The target was a DsrE/DsrF-like family protein from Litorivicinus lipolyticus, or possibly one domain of it: MIALVISAPWWERSATKAGLDLAMTLASFDLPFELFIQGQACAMQNRNAPKGHPAKALSSLALYGKSAWFTDTPGDWIEGATLVTAADMNARIRACTQVIRL

The starting antibody Fv, numbered sequentially along each chain, was: VH: QVQLVQSGAEVKKPGASVKVSCKASGYSFLFKIVHWVRQAPGQRLEWMGWIIPIINYPRYSQKFQDRVTITRDTSTTTAYMELSSLRSEDTAVYYCALQQLNFYSIRINIWGQGTMVTVSS VL: DIVMTQSPDSLAVSLGERATINCKSSQSVFIPFFNQEFLAWYQQKPGQPPNLLIYWASTRESGVPDRFSGSGSGTDFTLTISSLQAEDVAVYYCHQAHYRPATFGGGTKVEIK

Backbone model:
Amino acid sequence: MIALVISAPWWERSATKAGLDLAMTLASFDLPFELFIQGQACAMQNRNAPKGHPAKALSSLALYGKSAWFTDTPGDWIEGATLVTAADMNARIRACTQVIRL
Amino acid sequence: QVQLVQSGAEVKKPGASVKVSCKASGYSFLFKIVHWVRQAPGQRLEWMGWIIPIINYPRYSQKFQDRVTITRDTSTTTAYMELSSLRSEDTAVYYCALQQLNFYSIRINIWGQGTMVTVSS
Amino acid sequence: DIVMTQSPDSLAVSLGERATINCKSSQSVFIPFFNQEFLAWYQQKPGQPPNLLIYWASTRESGVPDRFSGSGSGTDFTLTISSLQAEDVAVYYCHQAHYRPATFGGGTKVEIK
């Protein structure tokens, strides 16, 4: 199981875009992965985000059968964000065989 | 711009293995999909597999799955294709090619020069 | 895997005449979310790697002459060369880039009659 961990703030578009592009690519090829959104990256889950915001790319993962991911920060998030404690997130990441941090 | 330089021509005997290298210039190699495609003389293109270097995840054509191994070395920005148990019908030009790692891109517009592998007794 | 079937296997066309190449995929390469056909066409001349002509079924790559056009949707696609030139003698491949592993068609050899 591959863990994809996105921590970079979404206003640093290159890191967040690379992470989202990778997630969409894995999902579109039906490749198994777990998605973790933590730290300052959590803002990209904002339900009230304007057009062109990364929340649209996240919401499109469900079209490829990736309907849920983990977040360590509560908020008014788009559908698919599954809130877990930081400890639970770290345990889930450690259980993965490969970790990609962005 | 990104360029792909492949290793030189090889002559092999049946039953041997060959490992073809494909060196990319540029740090963006990790955010690509590297395809391997071959073409026997006078024949059509045949897809062998690909690798996504950032996750080190190869995928193979069912025809080649038992004999091909695709790997990469991120420190040298090089992808490798190894074909084992060579037969005379494996005589072909082997190409590596790059696709952008994003869901919208479908363009394979950067190709290596090709590596001729000849399998003869 | 998605199988790409091209027809004809070879085609002889007089200079200045229209050449038409067909490609059929075993399942749709249309992705509704992107509203796009994930299909491309490549030209290959002897001793050279393939050269991208068309992507998204109908969009010409930069530098490709406008006598090349692509059309079709879903599973059925066509490459048209409206007025064949001597330099267009090549093998032409369709290629699907759906979220399954990418696959090429069997190719169509175009010759001057």
């Amino acid at each position: 199981m591959i863990a994809l961990v996105i921590s970079a703030p979404w206003w640093e578009r290159s890191a967040t875009k690379a992470g989202l592009d990778l997630a969409m690519t894995l999902a579109s090829f039906d490749l198994p992965f777990e998605l973790f959104i933590q730290g300052q990256a959590c803002a990209m889950q904002n339900r009230n985000a304007p057009k062109g915001h990364p929340a649209k790319a996240l919401s499109s993962l469900a079209l490829y059968g990736k309907s849920a991911w983990f977040t360590d920060t509560p908020g008014d998030w788009i559908e698919g964000a599954t809130l877990v404690t930081a400890a639970d997130m770290n345990a889930r990441i450690r259980a993965c065989t490969q970790v990609i941090r962005l | 711009q990104v360029q792909l330089v492949q290793s030189g021509a090889e002559v092999k005997k049946p039953g041997a293995s060959v490992k073809v290298s494909c060196k990319a210039s540029g740090y963006s190699f990790l955010f690509k999909i590297v395809h391997w495609v071959r073409q026997a003389p006078g024949q059509r293109l045949e897809w062998m597999g690909w690798i996504i270097p950032i996750i080190n995840y190869p995928r193979y054509s069912q025809k080649f799955q038992d004999r091909v191994t695709i790997t990469r070395d991120t420190s040298t920005t090089t992808a490798y294709m190894e074909l084992s148990s060579l037969r005379s019908e494996d005589t072909a030009v082997y190409y590596c090619a790059l696709q952008q790692l994003n869901f919208y891109s479908i363009r394979i517009n950067i190709w290596g020069q090709g590596t001729m592998v000849t399998v003869s007794s | 895997d998605i199988v790409m079937t091209q027809s004809p296997d070879s085609l002889a066309v007089s200079l200045g005449e229209r050449a038409t190449i067909n490609c059929k995929s075993s399942q749709s390469v249309f992705i509704p979310f992107f509203n796009q056909e994930f299909l491309a066409w490549y030209q290959q001349k002897p001793g050279q790697p393939p050269n991208l002509l068309i992507y998204w079924a109908s969009t010409r790559e930069s530098g490709v002459p406008d006598r090349f056009s692509g059309s079709g949707s879903g599973t059925d696609f066509t490459l048209t060369i409206s007025s064949l030139q001597a330099e267009d003698v090549a093998v032409y491949y369709c290629h699907q880039a759906h979220y399954r592993p990418a696959t090429f068609g069997g190719g169509t050899k175009v010759e001057i009659k």

Every structure and every change in binding described here came from prediction, not from measurement.

With leucine in place of heavy-chain Phe31 (CDR-H1) and proline in place of heavy-chain Ile54 (CDR-H2), the target was predicted to be engaged less well than by the starting design, which served as the reference. Neither antibody could be placed reliably on the target, so contacts offered no explanation, and the two replacements could not be judged separately.

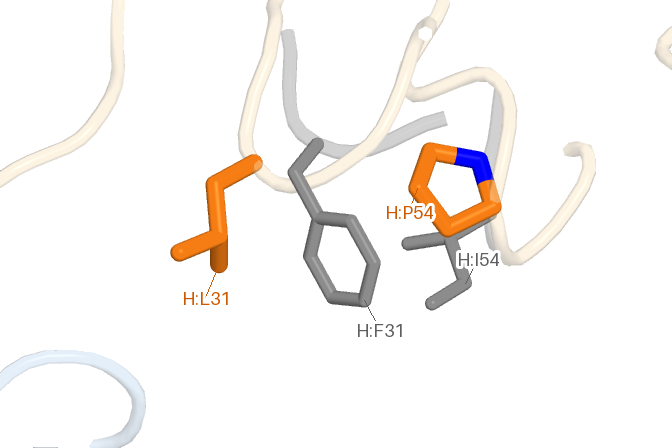
Proline in place of heavy-chain Ile54 and leucine in place of heavy-chain Phe31, with the old binder laid onto the new pose and no target residue near enough to draw; close-ups show old side chains in gray, new ones in orange and target residues in blue. Each close-up shows one of several predicted models, with close polar atoms joined by dashes; the description keeps to bonds found in a majority of the models.

A variant with leucine in place of both heavy-chain Ile55 (CDR-H2) and heavy-chain Phe103 (CDR-H3) was predicted to bind more loosely than the reference. Both positions stayed hydrophobic, although one lost its β-branch and the other its aromatic ring. The binding mode remained uncertain, leaving open which change mattered.

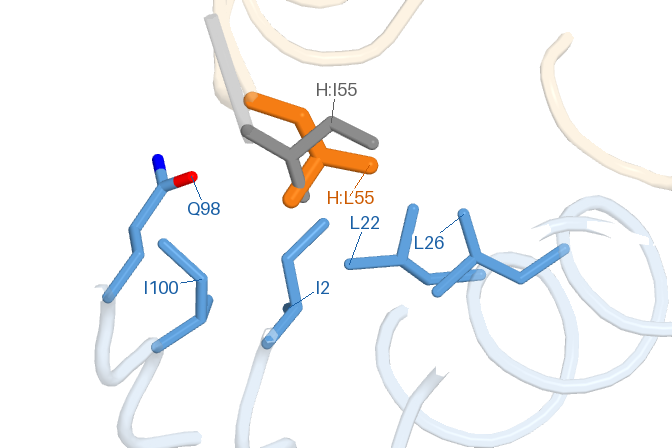
Leucine in place of heavy-chain Ile55, with target Ile2, Leu22, Leu26, Gln98 and Ile100.

When the binder was given lysine in place of heavy-chain Ile54, it was expected to bind less strongly. Again no dependable pose emerged. Because this replacement was made alone, it suggested that a long, charged side chain suited this CDR-H2 position less well than a compact hydrophobic one.

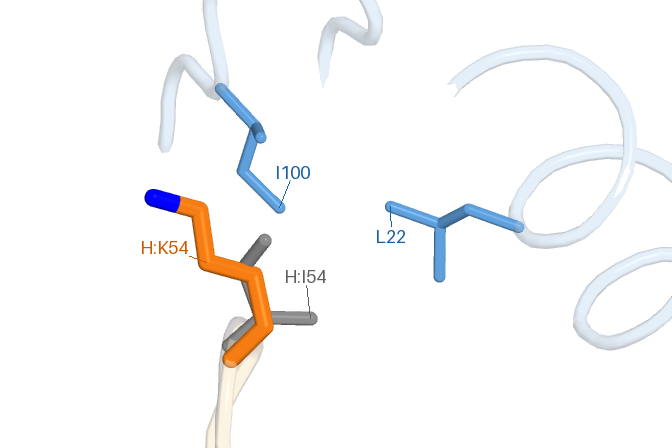
Lysine in place of heavy-chain Ile54, with target Leu22 and Ile100.

With serine in place of heavy-chain Asn102 (CDR-H3), predicted binding held about steady. The variant did adopt a defined pose, in which the serine just grazed target Asp21. Exchanging one small polar residue for another brought no clear advantage, and the reference was retained.

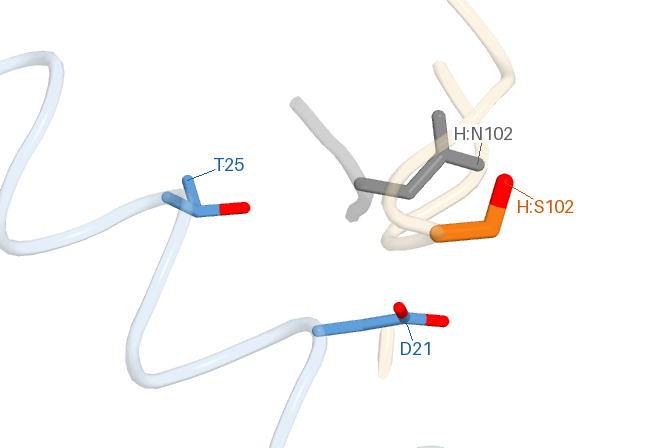
Serine in place of heavy-chain Asn102, with target Asp21 and Thr25.

With serine in place of light-chain Tyr99 (CDR-L3), the target was engaged less well in the prediction. The replacement kept a hydroxyl group but removed the ring. Without a trustworthy pose on either side, the decline could not be traced to any contact.

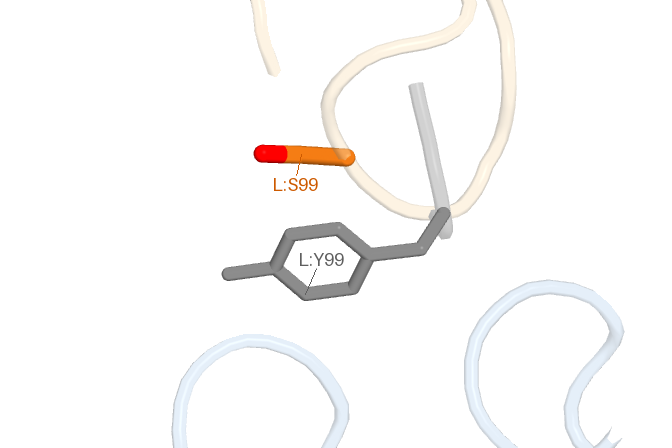
Serine in place of light-chain Tyr99, with the old binder laid onto the new pose and no target residue within drawing distance.

Histidine in place of both heavy-chain Trp50 (CDR-H2) and light-chain Phe33 (CDR-L1) gave predicted binding that was probably indistinguishable from the reference. This variant could be positioned, with heavy-chain His50 against target Phe29 and light-chain His33 against target Leu63 and Tyr64. The smaller, more polar rings thus found hydrophobic partners without an evident gain, and neither was kept.

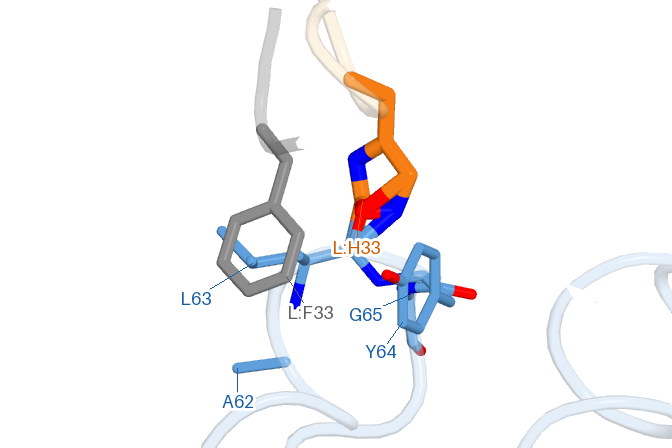
Histidine in place of light-chain Phe33, with the old binder laid onto the new pose, beside target Ala62, Leu63, Tyr64 and Gly65.

When the binder received tyrosine in place of heavy-chain Ile54 and aspartate in place of heavy-chain Asn102, it was predicted to bind less strongly. Its placement was unresolved. Either the added bulk in CDR-H2 or the new negative charge in CDR-H3 could have been responsible.

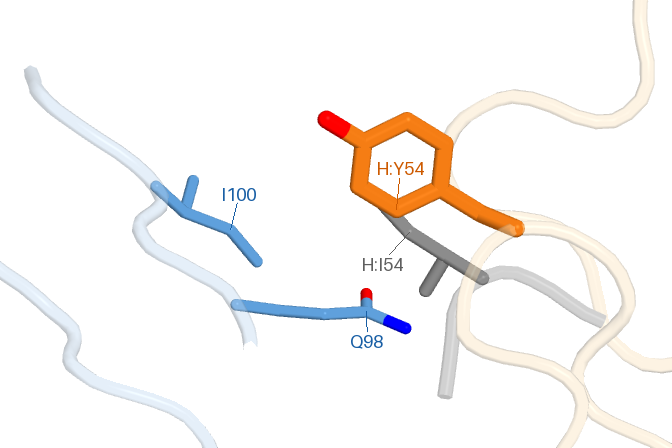
Tyrosine in place of heavy-chain Ile54, with the old binder laid onto the new pose, beside target Gln98 and Ile100.

With tryptophan in place of heavy-chain Tyr57 (CDR-H2), computed binding stayed about the same. A defined pose appeared, with the indole resting on Leu31 in a target loop. The larger ring seemed to be tolerated without adding much, and the tyrosine stayed.

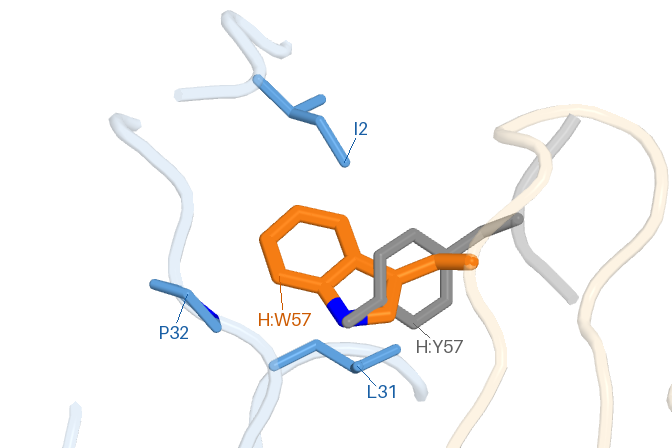
Tryptophan in place of heavy-chain Tyr57, with target Ile2, Leu31 and Pro32.

With alanine in place of heavy-chain Ile54 and tyrosine in place of light-chain His98 (CDR-L3), the target was predicted to be engaged less well than by the reference. No credible pose was available to explain this. Losing most of the hydrophobic side chain at heavy-chain position 54 was a plausible cause, but the light-chain replacement could equally have contributed.

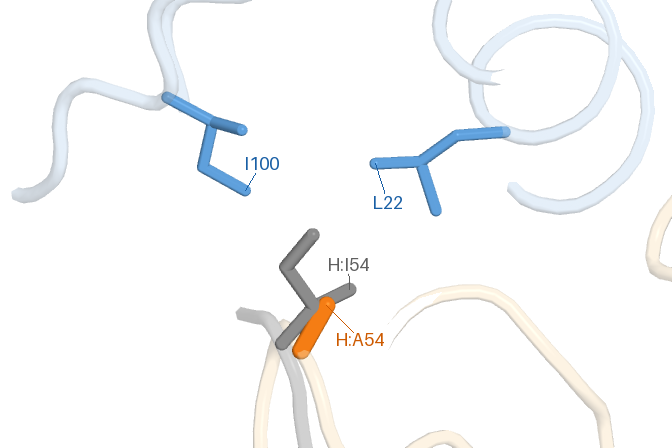
Alanine in place of heavy-chain Ile54, with target Leu22 and Ile100.

Glutamate in place of heavy-chain Tyr104 (CDR-H3) gave a variant predicted to bind far more tightly than the reference. The antibody now had a defined pose, in which the glutamate made only glancing contact with Lys56 on a target helix. The opposite charges may have attracted each other, or removing the bulky tyrosine may have let the loop settle, since so light a contact hardly explained the size of the gain. This variant became the reference.

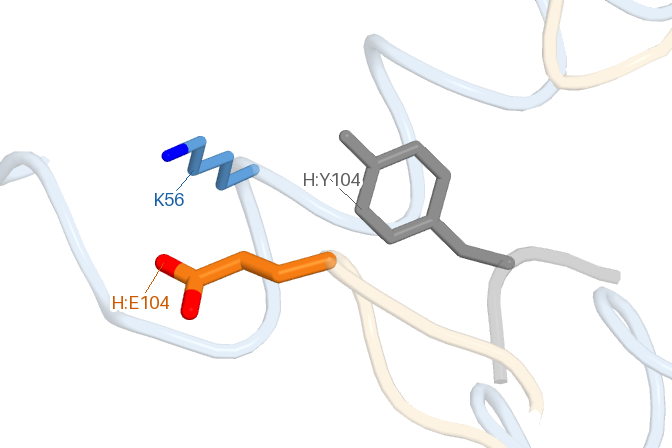
Glutamate in place of heavy-chain Tyr104, with the old binder laid onto the new pose, beside target Lys56.

When this binder was given asparagine in place of heavy-chain Ile33 (CDR-H1) and phenylalanine in place of heavy-chain Gln99 (CDR-H3), it was expected to bind far less strongly. In the reference, the isoleucine lay against target Thr25 and Phe29, while the glutamine only brushed Phe29. The variant lost that defined pose. A polar amide may have been a poor partner for this largely nonpolar helical patch, or the new ring may have crowded it.

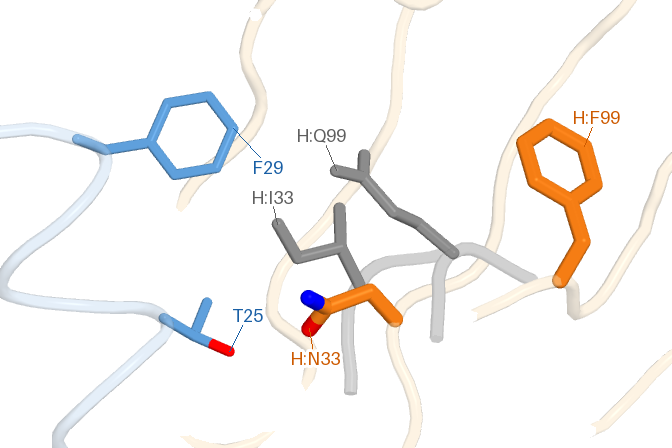
Asparagine in place of heavy-chain Ile33 and phenylalanine in place of heavy-chain Gln99, with target Thr25 and Phe29.

With valine in place of light-chain Ile31 (CDR-L1), predicted binding weakened. Neither residue touched the target consistently, yet the pose shifted. Heavy-chain Trp50 and light-chain Arg100 came to rest on target Phe29, and heavy-chain Leu101 gained a backbone hydrogen bond to target Thr25. Meanwhile, heavy-chain Phe103 left target Ala57, and light-chain Phe33 left target Ala27 and Ser28. The isoleucine may therefore have acted indirectly, supporting the loop that presented light-chain Phe33.

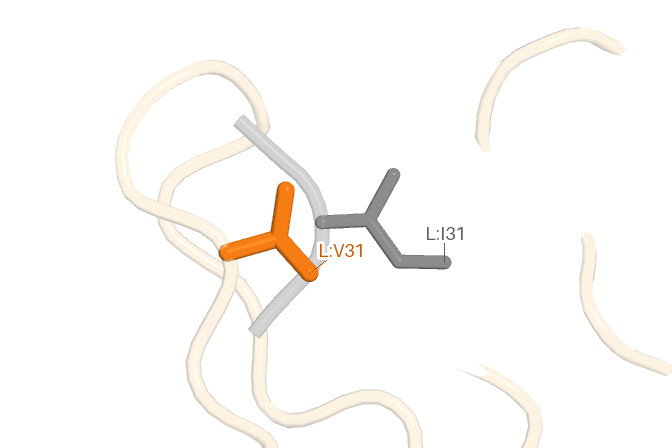
Valine in place of light-chain Ile31, with the old binder laid onto the new pose and no target residue close enough to show.

With valine in place of heavy-chain Ile54 and isoleucine in place of heavy-chain Leu101 (CDR-H3), the target was predicted to be engaged better than by the reference. The valine kept the isoleucine's contacts with target Leu22 and Ile100, so a slightly smaller β-branched residue apparently still covered this hydrophobic spot between helix and strand. At heavy-chain position 101, contact moved from target Met24 and Thr25 to Thr25 and Phe29, perhaps giving a closer fit along the helix. Neither replacement could be credited alone, and both were carried into the new reference.

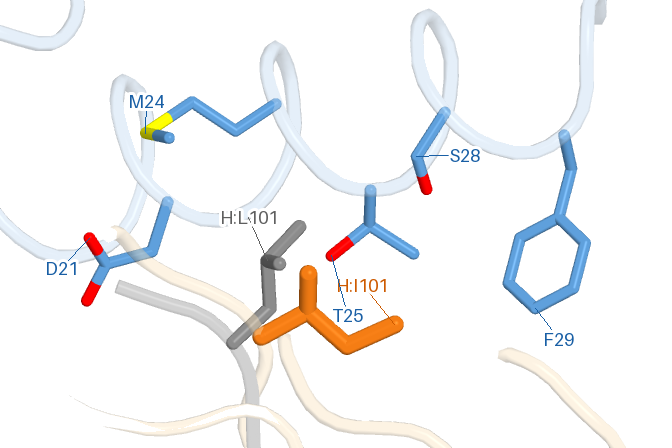
Isoleucine in place of heavy-chain Leu101, with target Asp21, Met24, Thr25, Ser28 and Phe29.

Leucine in place of light-chain Phe34 (CDR-L1) gave a variant predicted to bind far more loosely than the reference. The phenylalanine had lain across target Met24 and Ser28, one helical turn apart, whereas the variant could no longer be placed with confidence. Hydrophobicity alone was apparently insufficient here, and the reach and flat face of the ring probably mattered.

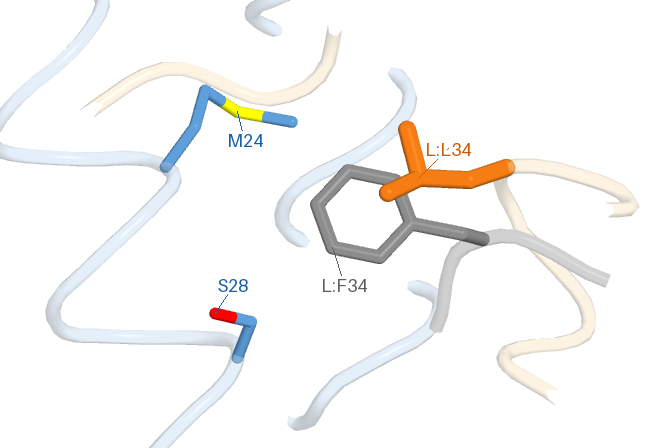
Leucine in place of light-chain Phe34, with target Met24 and Ser28.

When the binder received tryptophan in place of heavy-chain Phe31 and tyrosine in place of light-chain Phe34, it was predicted to bind far less strongly. The heavy-chain ring had contacted target Ala18 and Leu102, and the light-chain ring target Met24 and Ser28, but the variant had no dependable pose. Both replacements preserved aromatic character while adding bulk and a polar group, which one or both sites may have been unable to accommodate.

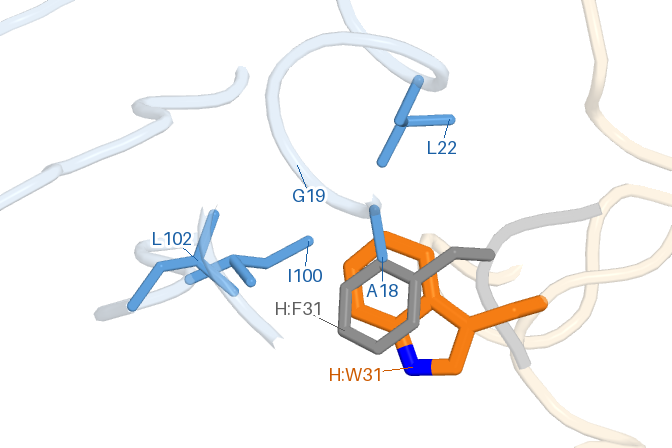
Tryptophan in place of heavy-chain Phe31, with target Ala18, Gly19, Leu22, Ile100 and Leu102.

With tyrosine in place of heavy-chain Phe31 and leucine in place of heavy-chain Ile33, modelled binding held about steady. The tyrosine met target Ala18 and Leu102 as the phenylalanine had, suggesting room for a hydroxyl group. The leucine kept contact with target Phe29 but not with Thr25. These conservative replacements seemed tolerable together, but were not adopted.

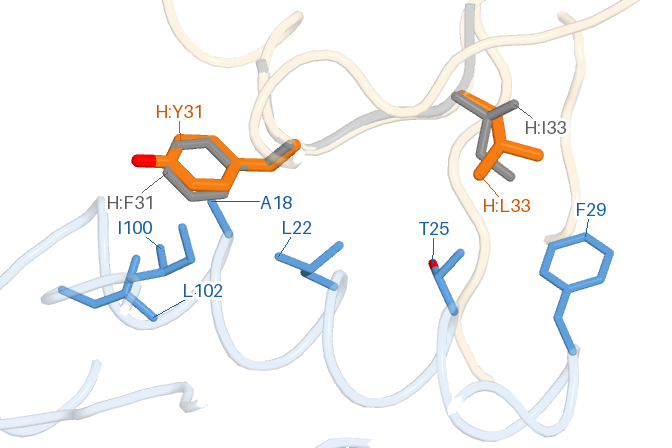
Tyrosine in place of heavy-chain Phe31 and leucine in place of heavy-chain Ile33, with target Ala18, Leu22, Thr25, Phe29, Ile100 and Leu102.

With arginine in place of light-chain Pro32 (CDR-L1), the target was engaged better in the prediction. The proline had only skimmed target Tyr64, and the arginine made no lasting contact, so direct interactions did not explain the gain. Removing the proline may have freed the backbone to position the neighbouring light-chain Phe33 and Phe34 more favorably. This variant became the reference.

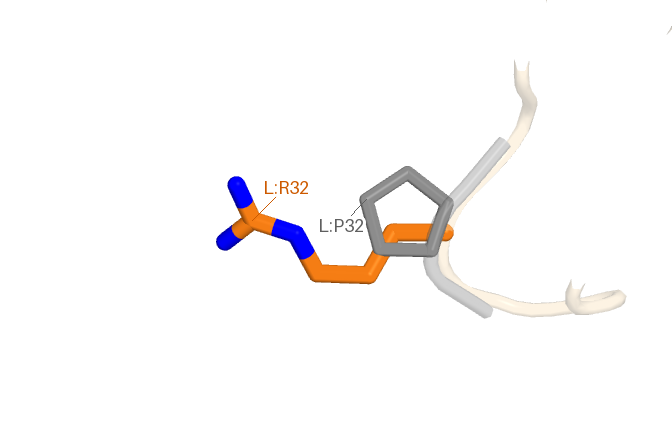
Arginine in place of light-chain Pro32, with no target residue near enough to appear.

Methionine in place of heavy-chain Phe31 gave a variant predicted to bind more loosely than the reference, and it was not kept. The methionine retained contact with target Ala18 and Leu102 and also reached Leu22, but heavy-chain Ile55 lost its contact with target Ile100. A flexible chain may have braced this part of the interface less well than a rigid six-membered ring, despite touching an additional residue.

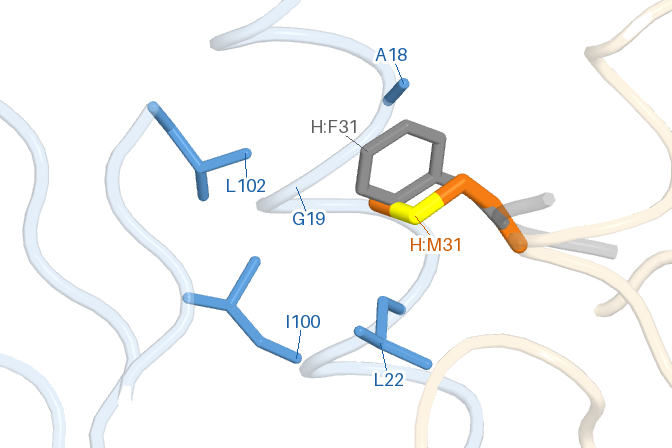
Methionine in place of heavy-chain Phe31, with target Ala18, Gly19, Leu22, Ile100 and Leu102.

The best design overall carried heavy-chain Val54, Ile101 and Glu104 together with light-chain Arg32. It was predicted to bind far better than the starting design, although confidence in its interface was only moderate. Its sequence was: VH: QVQLVQSGAEVKKPGASVKVSCKASGYSFLFKIVHWVRQAPGQRLEWMGWIIPVINYPRYSQKFQDRVTITRDTSTTTAYMELSSLRSEDTAVYYCALQQINFESIRINIWGQGTMVTVSS VL: DIVMTQSPDSLAVSLGERATINCKSSQSVFIRFFNQEFLAWYQQKPGQPPNLLIYWASTRESGVPDRFSGSGSGTDFTLTISSLQAEDVAVYYCHQAHYRPATFGGGTKVEIK

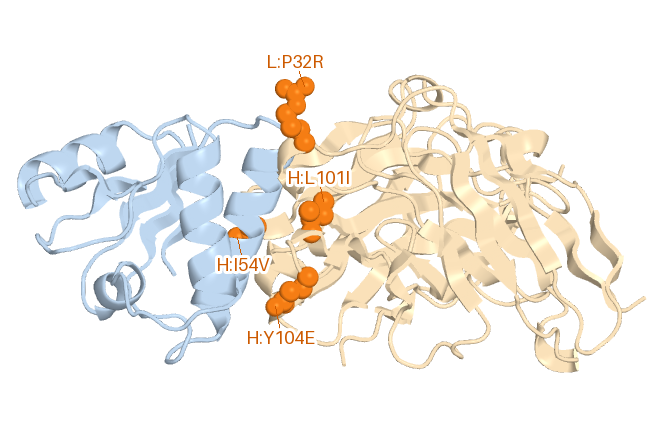
The whole final complex, with the target in pale blue, the binder in pale orange and the side chains that differ from the start as orange spheres.

Taken together, the predictions favored a mostly hydrophobic grip on the target helix spanning Ala18 to Phe29. Aliphatic residues at heavy-chain positions 33 and 101, both isoleucine, covered target Thr25 and Phe29, while a six-membered ring at heavy-chain position 31 suited target Ala18 and Leu102. Toward the target strands, compact β-branched residues were favored: heavy-chain Val54 met Leu22 and Ile100, and heavy-chain Ile55 met Ile2, Gln98 and Ile100, with a backbone hydrogen bond to Gln98. Heavy-chain Tyr57 added contact with target Leu31.

Phenylalanines carried the other side of the modelled interface. Light-chain Phe33 lay among target Met24, Ala27, Ser28, Ser60, Leu61 and Tyr64, light-chain Phe34 rested on Ser28, and heavy-chain Phe103 met Met24, Lys56 and Ser60. Polar residues completed the fit, with hydrogen bonds from heavy-chain Gln100 to target Asp21 and from light-chain His98 to the backbone of target Ser28, and with heavy-chain Asn102 against target His53. The predictions also favored glutamate over tyrosine at heavy-chain position 104 and arginine over proline at light-chain position 32, although neither formed a firm contact.

The clearest replacements to avoid, as each was predicted to weaken binding on its own, were leucine at light-chain position 34, lysine at heavy-chain position 54, methionine at heavy-chain position 31, valine at light-chain position 31 and serine at light-chain position 99. Paired replacements argued more tentatively against enlarging the rings at heavy-chain position 31 and light-chain position 34 together, and against placing a polar residue at heavy-chain position 33 alongside a bulky one at heavy-chain position 99.